Editing a nanobody against T cell receptor alpha variable 39

The target, T cell receptor alpha variable 39 from Boreoeutheria: MKKLLAMILWLQLDRLSGELKVEQNPLFLSMQEGKNYTIYCNYSTTSDRLYWYRQDPGKSLESLFVLLSNGAVKQEGRLMASLDTKARLSTLHITAAVHDLSATYFCAVD

The starting nanobody, numbered sequentially along the chain: QVQLVESGGGLVQAEGSLRLSCLVSGDTSVVLAMGWYRQAPGKQREFVARIMLDGYTKYADSVRGRFTISKDNSKKTLYLQMGSLQPEDTAVYYCRLLGRGVYWGQGTQVTVSS

Predicted complex (target, then binder):
Amino acid sequence: MKKLLAMILWLQLDRLSGELKVEQNPLFLSMQEGKNYTIYCNYSTTSDRLYWYRQDPGKSLESLFVLLSNGAVKQEGRLMASLDTKARLSTLHITAAVHDLSATYFCAVD
Amino acid sequence: QVQLVESGGGLVQAEGSLRLSCLVSGDTSVVLAMGWYRQAPGKQREFVARIMLDGYTKYADSVRGRFTISKDNSKKTLYLQMGSLQPEDTAVYYCRLLGRGVYWGQGTQVTVSS
Repeated sequence: MKKLLAMILWLQLDRLSGELKVEQNPLFLSMQEGKNYTIYCNYSTTSDRLYWYRQDPGKSLESLFVLLSNGAVKQEGRLMASLDTKARLSTLHITAAVHDLSATYFCAVD
Repeated sequence: QVQLVESGGGLVQAEGSLRLSCLVSGDTSVVLAMGWYRQAPGKQREFVARIMLDGYTKYADSVRGRFTISKDNSKKTLYLQMGSLQPEDTAVYYCRLLGRGVYWGQGTQVTVSS
């Protein structure tokens, strides 16, 4: 059974200084090849831009998706992100996991 | 660990200009956003400007059109160009980095005289 890891970093944007608070779940995701998975990003205030980033092992951090409106959905290959601004929630859905999806995924809001 | 050091503050006349710098050192393998915040005496620290990894910028309404945030990745430096300064802009200005955690500099004083 092939283990695929997605590292989720809890990103805290402190509202004391006008920043937003973001929480990703799960923090670690052990994936089985061929299975579907979902990573959640909850944030604490209204935002007009939500980012998903990806960093492959040993490589630079890259922007993966930028979601700009309620109900937005974006897809790149096996990765699909959605945004619900009323629930203050974005999801990153992984369809039929493969080893090249093993990376660190970060969520941030503006 | 990440360390942020601000510089470029000082005393300036109203309607004058300053450029603040923030030098970043340490582990910069994850930098999602950088920004400037300020704190006037007796007030809460407030957002001034932010630049995201993709270059998107956001400004507080009170500084929009007068301040410009930018970065130079080769010099690991964040800038804030402040124009048309008013006494109300007097504050300690802080650099902030969102990476694997949240990091703050120690601040640089900006004083705007009439």

Every structure and outcome described here came from a model's prediction, not from an experiment.

Design 1. The V31F and D54F variant was predicted to bind more weakly than the parent sequence, here the starting nanobody. In the binder's CDR2 loop, Asp54 had formed a salt bridge with target Arg49 and had both hydrogen-bonded to and rested against target Tyr51. Val31, in CDR1, had only grazed target Leu61. Phenylalanine could supply neither the charge nor the hydrogen bond, a plausible cost, although the variant gave no reliable pose in which to check this.

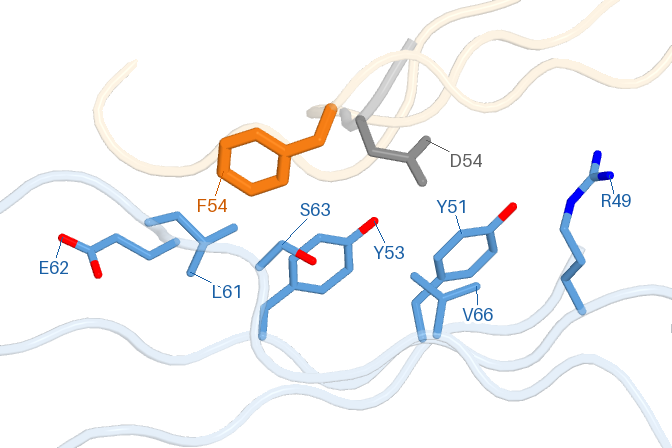
D54F beside target Arg49 and Tyr51, with the old side chain gray, the new one orange and target residues blue, as in all the close-ups. Each close-up shows one of several predicted models, with close polar atoms joined by dashes; the text follows the consensus of the predictions, so the two can differ.

Design 2. All told, the Y56E and R96E variant bound more weakly in the prediction. The binder's CDR2 Tyr56 had lain against target Arg49 and Asp110, while its CDR3 Arg96 had brushed target Leu13 and Asp14. The variant could not be placed with confidence. Both edits put negative charge where an acidic target residue had been close, so repulsion may have contributed.

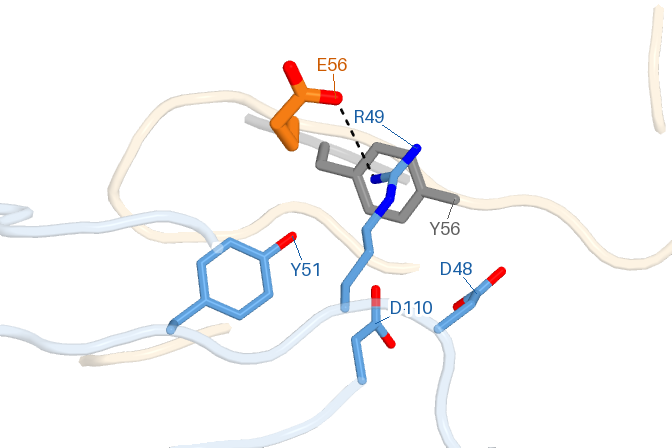
Y56E with target Asp48, Arg49, Tyr51 and Asp110.

Design 3. The predicted binding outcome for S29Q and L32F, compared with the parent sequence, was a large gain. In CDR1, Ser29 had made a backbone hydrogen bond to target Gln55. Gln29 instead hydrogen-bonded to the backbone of target Gly58, lay along Lys59 and Ser60, and paired backbone to backbone with Leu61 in the same target loop. Phe32 kept the leucine's contacts with target Tyr53, Leu61 and Phe106, a hydrophobic patch suited to an aromatic ring, though not with Leu11. The pose shifted, and binder Val30 left target Phe106. Either edit could have driven the gain, and both were carried forward.

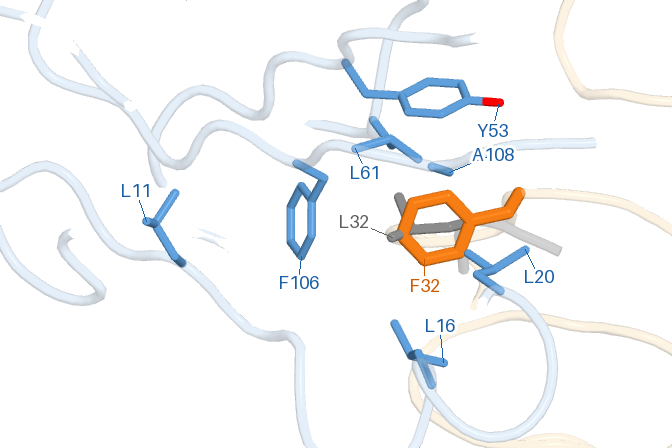
L32F among target Leu11, Tyr53, Leu61 and Phe106.

Design 4. In this model, L53V appeared to leave the binder much worse at binding the target. Leu53, in CDR2, had reached target Tyr53, Leu61 and Glu62, whereas valine reached only the tyrosine. Because this edit stood alone, it offered a clear lesson: hydrophobic character was not enough here, and the extra length of leucine probably mattered.

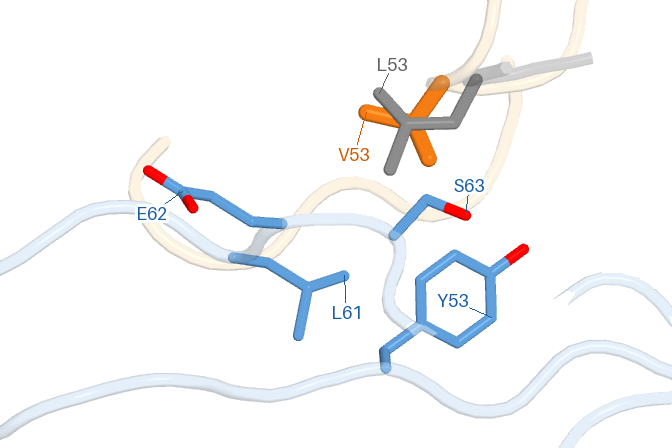
L53V facing target Tyr53, Leu61 and Glu62.

Design 5. The L53I and L98R variant was expected to show much weaker binding than the parent sequence. Isoleucine held on to target Tyr53 and Leu61 but lost Glu62. In CDR3, Leu98 had sat against target Glu19 and Leu20, and the arginine met target Gln12 instead. Isoleucine branches closer to the backbone than leucine and may have fitted less well, but the effects of the two edits could not be separated.

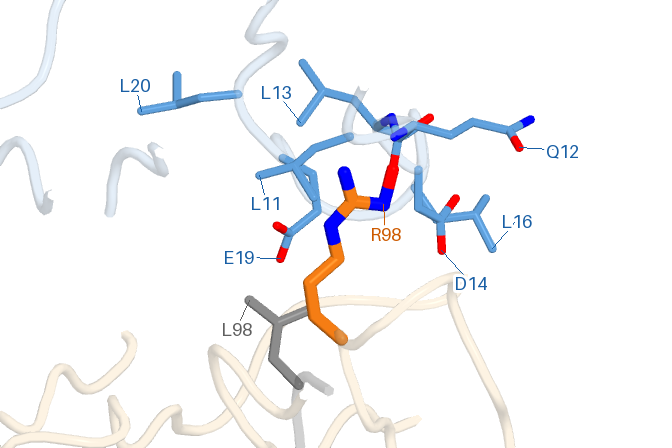
L98R near target Gln12, Glu19 and Leu20.

Design 6. On balance, the V30T variant was computed to bind more weakly. Val30, in CDR1, had made only glancing contact with target Gln55 and Leu61, and threonine hydrogen-bonded to that glutamine. As the pose shifted, binder Gln29 gained a backbone hydrogen bond to target Gln55, binder Tyr56 met target Asp110, and binder Arg96 formed a salt bridge with target Asp14. These added contacts did not explain the loss, and the edit was dropped.

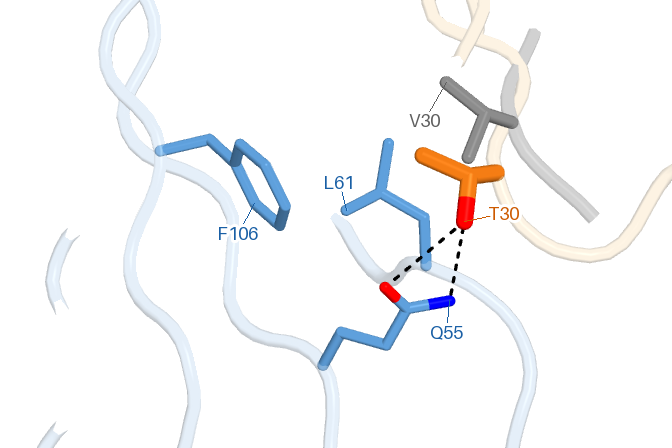
V30T with target Gln55, Leu61 and Phe106.

Design 7. For Q29L, Y56E and K58L, the modelled binding outcome against the parent sequence was a large loss. No dependable pose emerged, leaving only the old contacts to reason from. Leucine could not reproduce the side-chain hydrogen bond from binder Gln29 to target Gly58, nor the salt bridge from CDR2 Lys58 to target Asp110. Glutamate removed the ring that had rested on target Arg49. Any of these changes could have hurt.

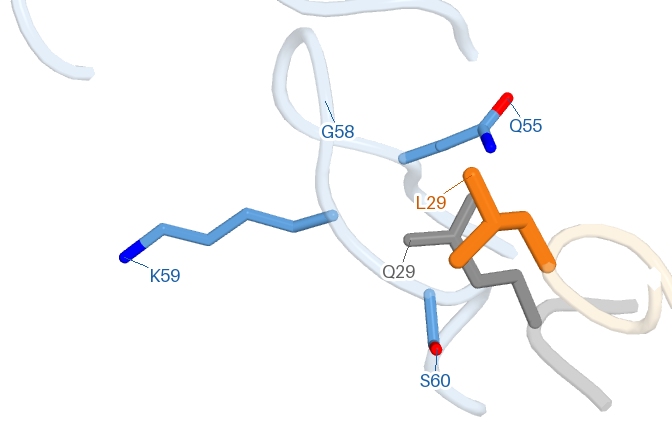
Q29L beside target Gln55, Gly58, Lys59 and Ser60.

Design 8. In this model, A33F, D54P and L98R appeared to make the binder better at binding. In CDR1, Ala33 had lacked a lasting contact, and phenylalanine reached target Leu13. Pro54 gave up the aspartate's salt bridge and hydrogen bond but settled against target Tyr51, Ser63 and Val66, a strand surface that may have suited its compact nonpolar ring. Arg98 traded the leucine's packing for a light touch on target Leu11 and Gln24. The pose shifted, adding a salt bridge from binder Arg50 to target Glu19, a backbone hydrogen bond from binder Leu53 to target Tyr53, and contact between binder Tyr56 and target Tyr51. All three edits entered the parent sequence, though none could be credited alone.

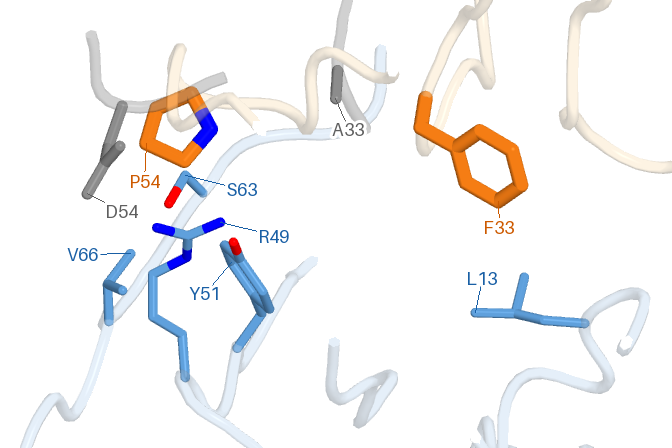
D54P and A33F with target Leu13, Tyr51, Ser63 and Val66.

Design 9. The L53I and R98T variant was predicted to bind far more weakly than the new parent sequence. Ile53 retained its packing and backbone hydrogen bond with target Tyr53 but lost target Leu61 and Glu62, and Thr98 found no stable partner. Binder Lys58 also parted from target Asp110, and binder Arg100 from target Gln55. Since Arg98 had made little contact, suspicion fell mainly on the isoleucine, consistent with designs 4 and 5.

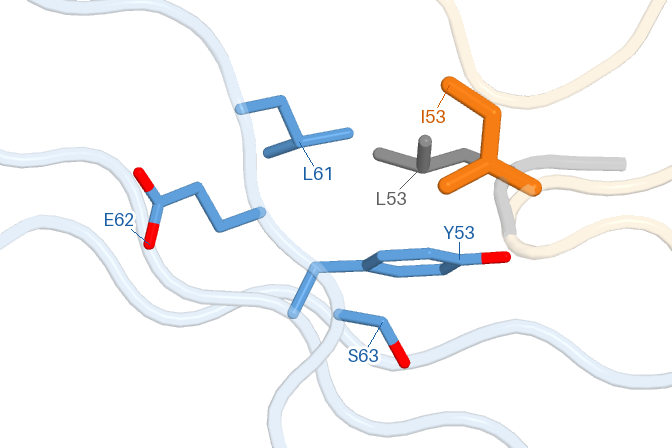
L53I facing target Tyr53, Leu61, Glu62 and Ser63.

Design 10. All told, the V102S variant bound about as well as the parent sequence in the prediction. Neither side chain at this CDR3 position engaged the target steadily. Elsewhere, binder Phe33, Tyr37 and Arg50 picked up contacts with target Leu20, Gly18 and Leu13, respectively, while the salt bridges to target Glu19 and Asp14 and the contact of binder Lys58 with target Asp110 disappeared. These exchanges may have roughly cancelled, and the edit was not kept.

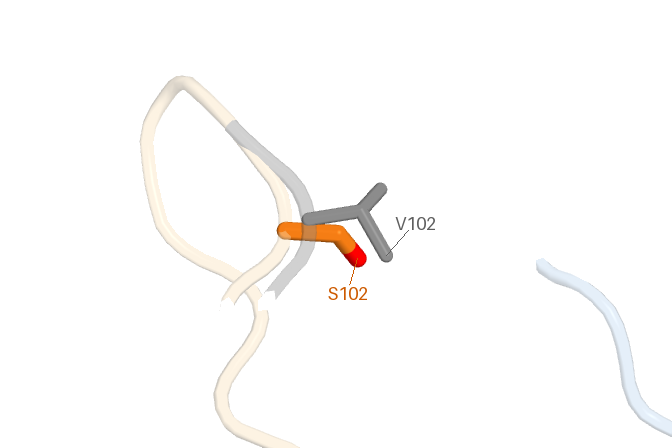
V102S, with no target residue near enough to draw.

Design 11. The computed binding outcome for Q29D, M52V and R100S, set against the parent sequence, was a large loss. Binder Gln29 had gripped the target loop at Gly58, Ser60 and Leu61, CDR2 Met52 had leaned on target Tyr51, and CDR3 Arg100 had hydrogen-bonded to target Gln55. Each replacement was shorter and might have failed to reach its partner, but without a trustworthy pose this remained conjecture.

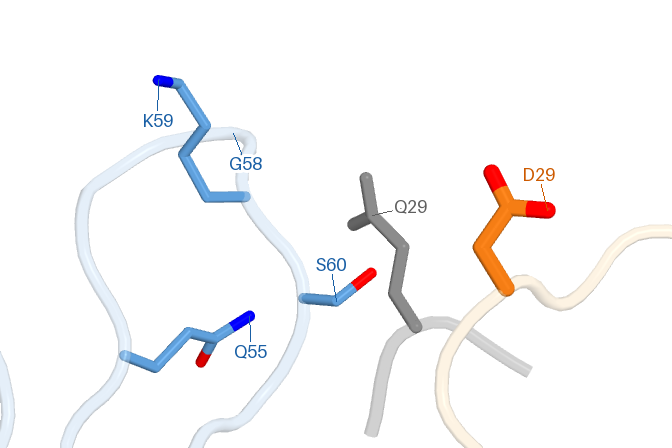
Q29D laid onto the parent sequence's pose, near target Gln55, Gly58, Lys59 and Ser60.

Design 12. As modelled, Q29N, Y56Q and T57W left the binder much worse at binding, and its placement was uncertain. Asparagine kept the amide of binder Gln29 but offered less reach toward target Gly58. Binder Tyr56 had spread across target Arg49, Tyr51, Val66 and Leu68, a surface that glutamine would probably cover poorly. Its neighbour Thr57 had made a backbone hydrogen bond to target Arg49, which a bulky tryptophan might have disturbed.

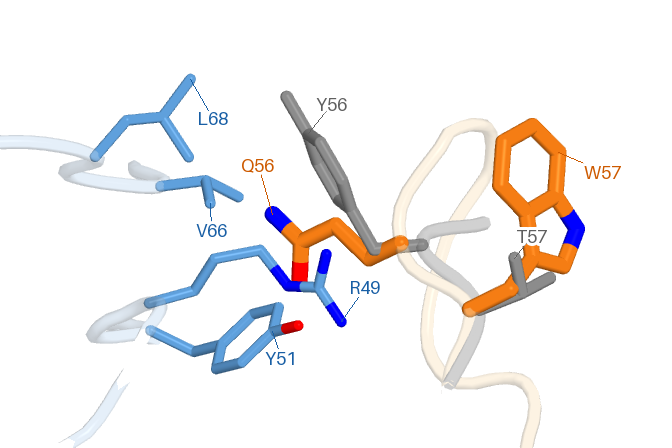
Y56Q and T57W laid onto the parent sequence's pose, with target Arg49, Tyr51, Val66 and Leu68.

Design 13. The R50K, Y56H and R100S variant was expected to bind much more weakly than the parent sequence. In CDR2, Lys50 touched target Asp110 in place of the arginine's salt bridge to target Glu19. His56 stayed against target Arg49, Tyr51 and Val66 and added a hydrogen bond to that tyrosine, but missed target Leu68. Ser100 lost the bond to target Gln55. Preserving a positive charge and an aromatic ring was evidently insufficient in this combination.

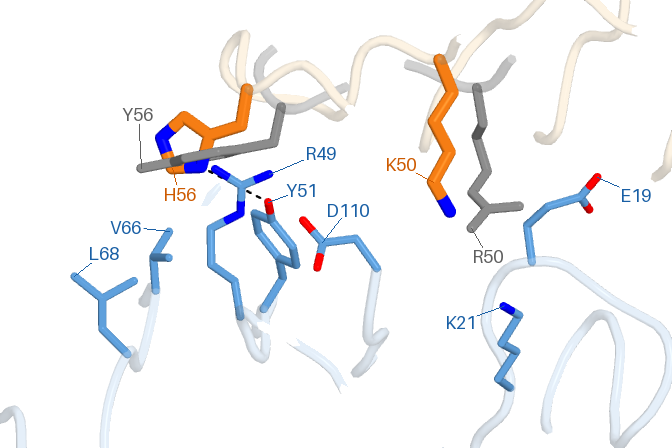
Y56H and R50K with target Glu19, Arg49, Tyr51, Leu68 and Asp110.

Design 14. Overall, the F32Y, L53W and Y56Q variant was computed to bind far more weakly, with no convincing pose. Binder Phe32 had nestled among target Leu11, Tyr53, Leu61 and Phe106, and binder Leu53 had shared part of that patch. A hydroxyl is costly to bury without a partner, and tryptophan needs much more room than leucine, so both may have fitted badly. Losing the ring at binder position 56 was another possible cause.

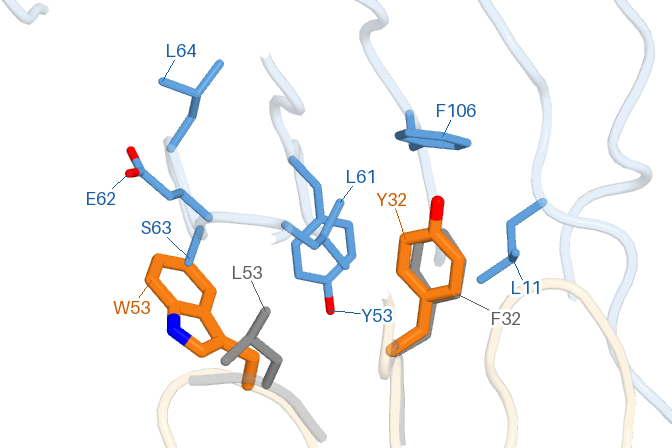
F32Y and L53W laid onto the parent sequence's pose, among target Leu11, Tyr53, Leu61 and Phe106.

Design 15. For V30R, the predicted binding outcome relative to the parent sequence was a gain. Where Val30 had merely skimmed target Gln55 and Leu61, arginine hydrogen-bonded to Gln55 and lay against both it and target Phe106. Binder Gln29 gained a backbone hydrogen bond to the same glutamine, while binder Arg100 lost its bond there and binder Arg50 lost its salt bridge to target Glu19. Threonine had also bonded to target Gln55 in design 6, so the benefit may have come from arginine's long chain packing as well. The edit was carried forward.

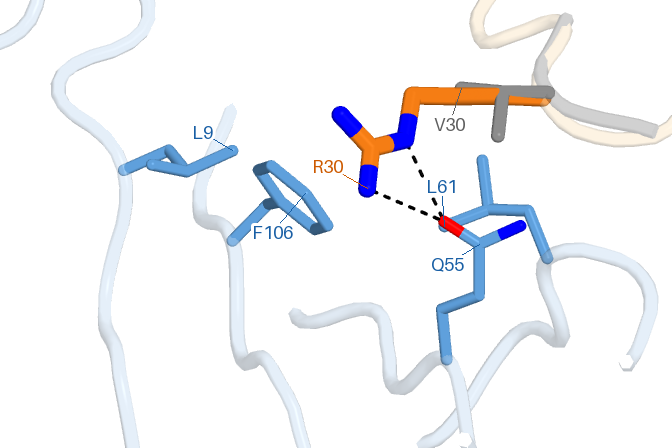
V30R with target Leu9, Gln55, Leu61 and Phe106.

Design 16. In this model, F32L, F33V and Y56R appeared to make binding much worse. The edits removed aromatic rings from the binder: Phe32 on the patch around target Phe106, Phe33 now against target Glu19, and Tyr56 over target Arg49 and its neighbours. The variant had no reliable pose, but reduced packing was a reasonable inference, as was repulsion between the new arginine and target Arg49.

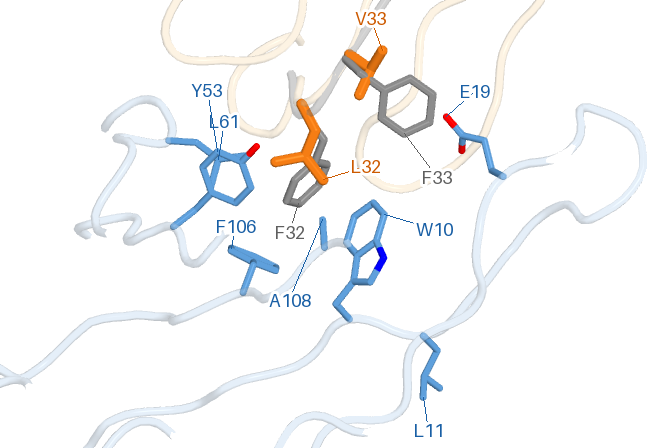
F32L and F33V with target Leu11, Glu19, Tyr53, Leu61 and Phe106.

Design 17. The L53Y and Y56V variant was predicted to show far weaker binding than the parent sequence. A tyrosine at binder position 53 may have been too large for the space leucine had filled beside target Tyr53, Leu61 and Glu62. Valine at binder position 56 was probably too small to span target Arg49, Tyr51, Val66 and Leu68. The complex was too uncertain to confirm either idea.

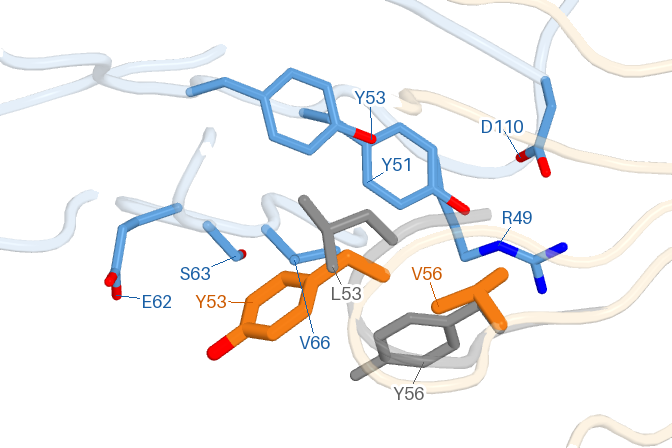
L53Y and Y56V laid onto the parent sequence's pose, near target Arg49, Tyr51, Tyr53 and Glu62.

The best sequence overall was design 15, which carried S29Q, V30R, L32F, A33F, D54P and L98R. It had a confidently modelled interface and was predicted to bind far better than the starting nanobody.

Its sequence: QVQLVESGGGLVQAEGSLRLSCLVSGDTQRVFFMGWYRQAPGKQREFVARIMLPGYTKYADSVRGRFTISKDNSKKTLYLQMGSLQPEDTAVYYCRLRGRGVYWGQGTQVTVSS

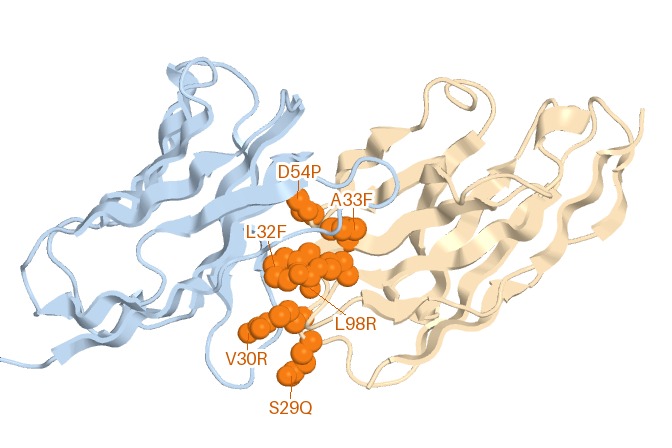
The whole final complex, with the target pale blue, the binder pale orange and the side chains that differ from the start as orange spheres.

The predictions favored a binder whose CDR1 and CDR2 covered the target's exposed hydrophobic and aromatic side chains, with hydrogen bonds alongside. In CDR1, that meant glutamine at 29 for the target loop from Gly58 to Leu61, a long arginine at 30 for target Gln55 and Phe106, and phenylalanine at 32 for the patch around target Tyr53 and Leu61. In CDR2, it meant leucine at 53 on that same patch, with proline at 54 and tyrosine at 56 over target Tyr51 and Val66. Binder Phe33 added packing, and binder Arg96 paired with the acidic target residues Asp14 and Glu19. Of these preferences, only those at 30 and 53 were isolated by single edits.

The predictions disfavored every design that replaced binder Leu53, whether with a smaller, differently branched or larger residue, and also threonine at 30 despite its hydrogen bond. Designs that replaced binder Gln29, Phe32 or Tyr56 always fared worse too, though always alongside other edits. The favored course was to preserve the reach and shape of these side chains and to avoid placing like charges beside the target's charged residues.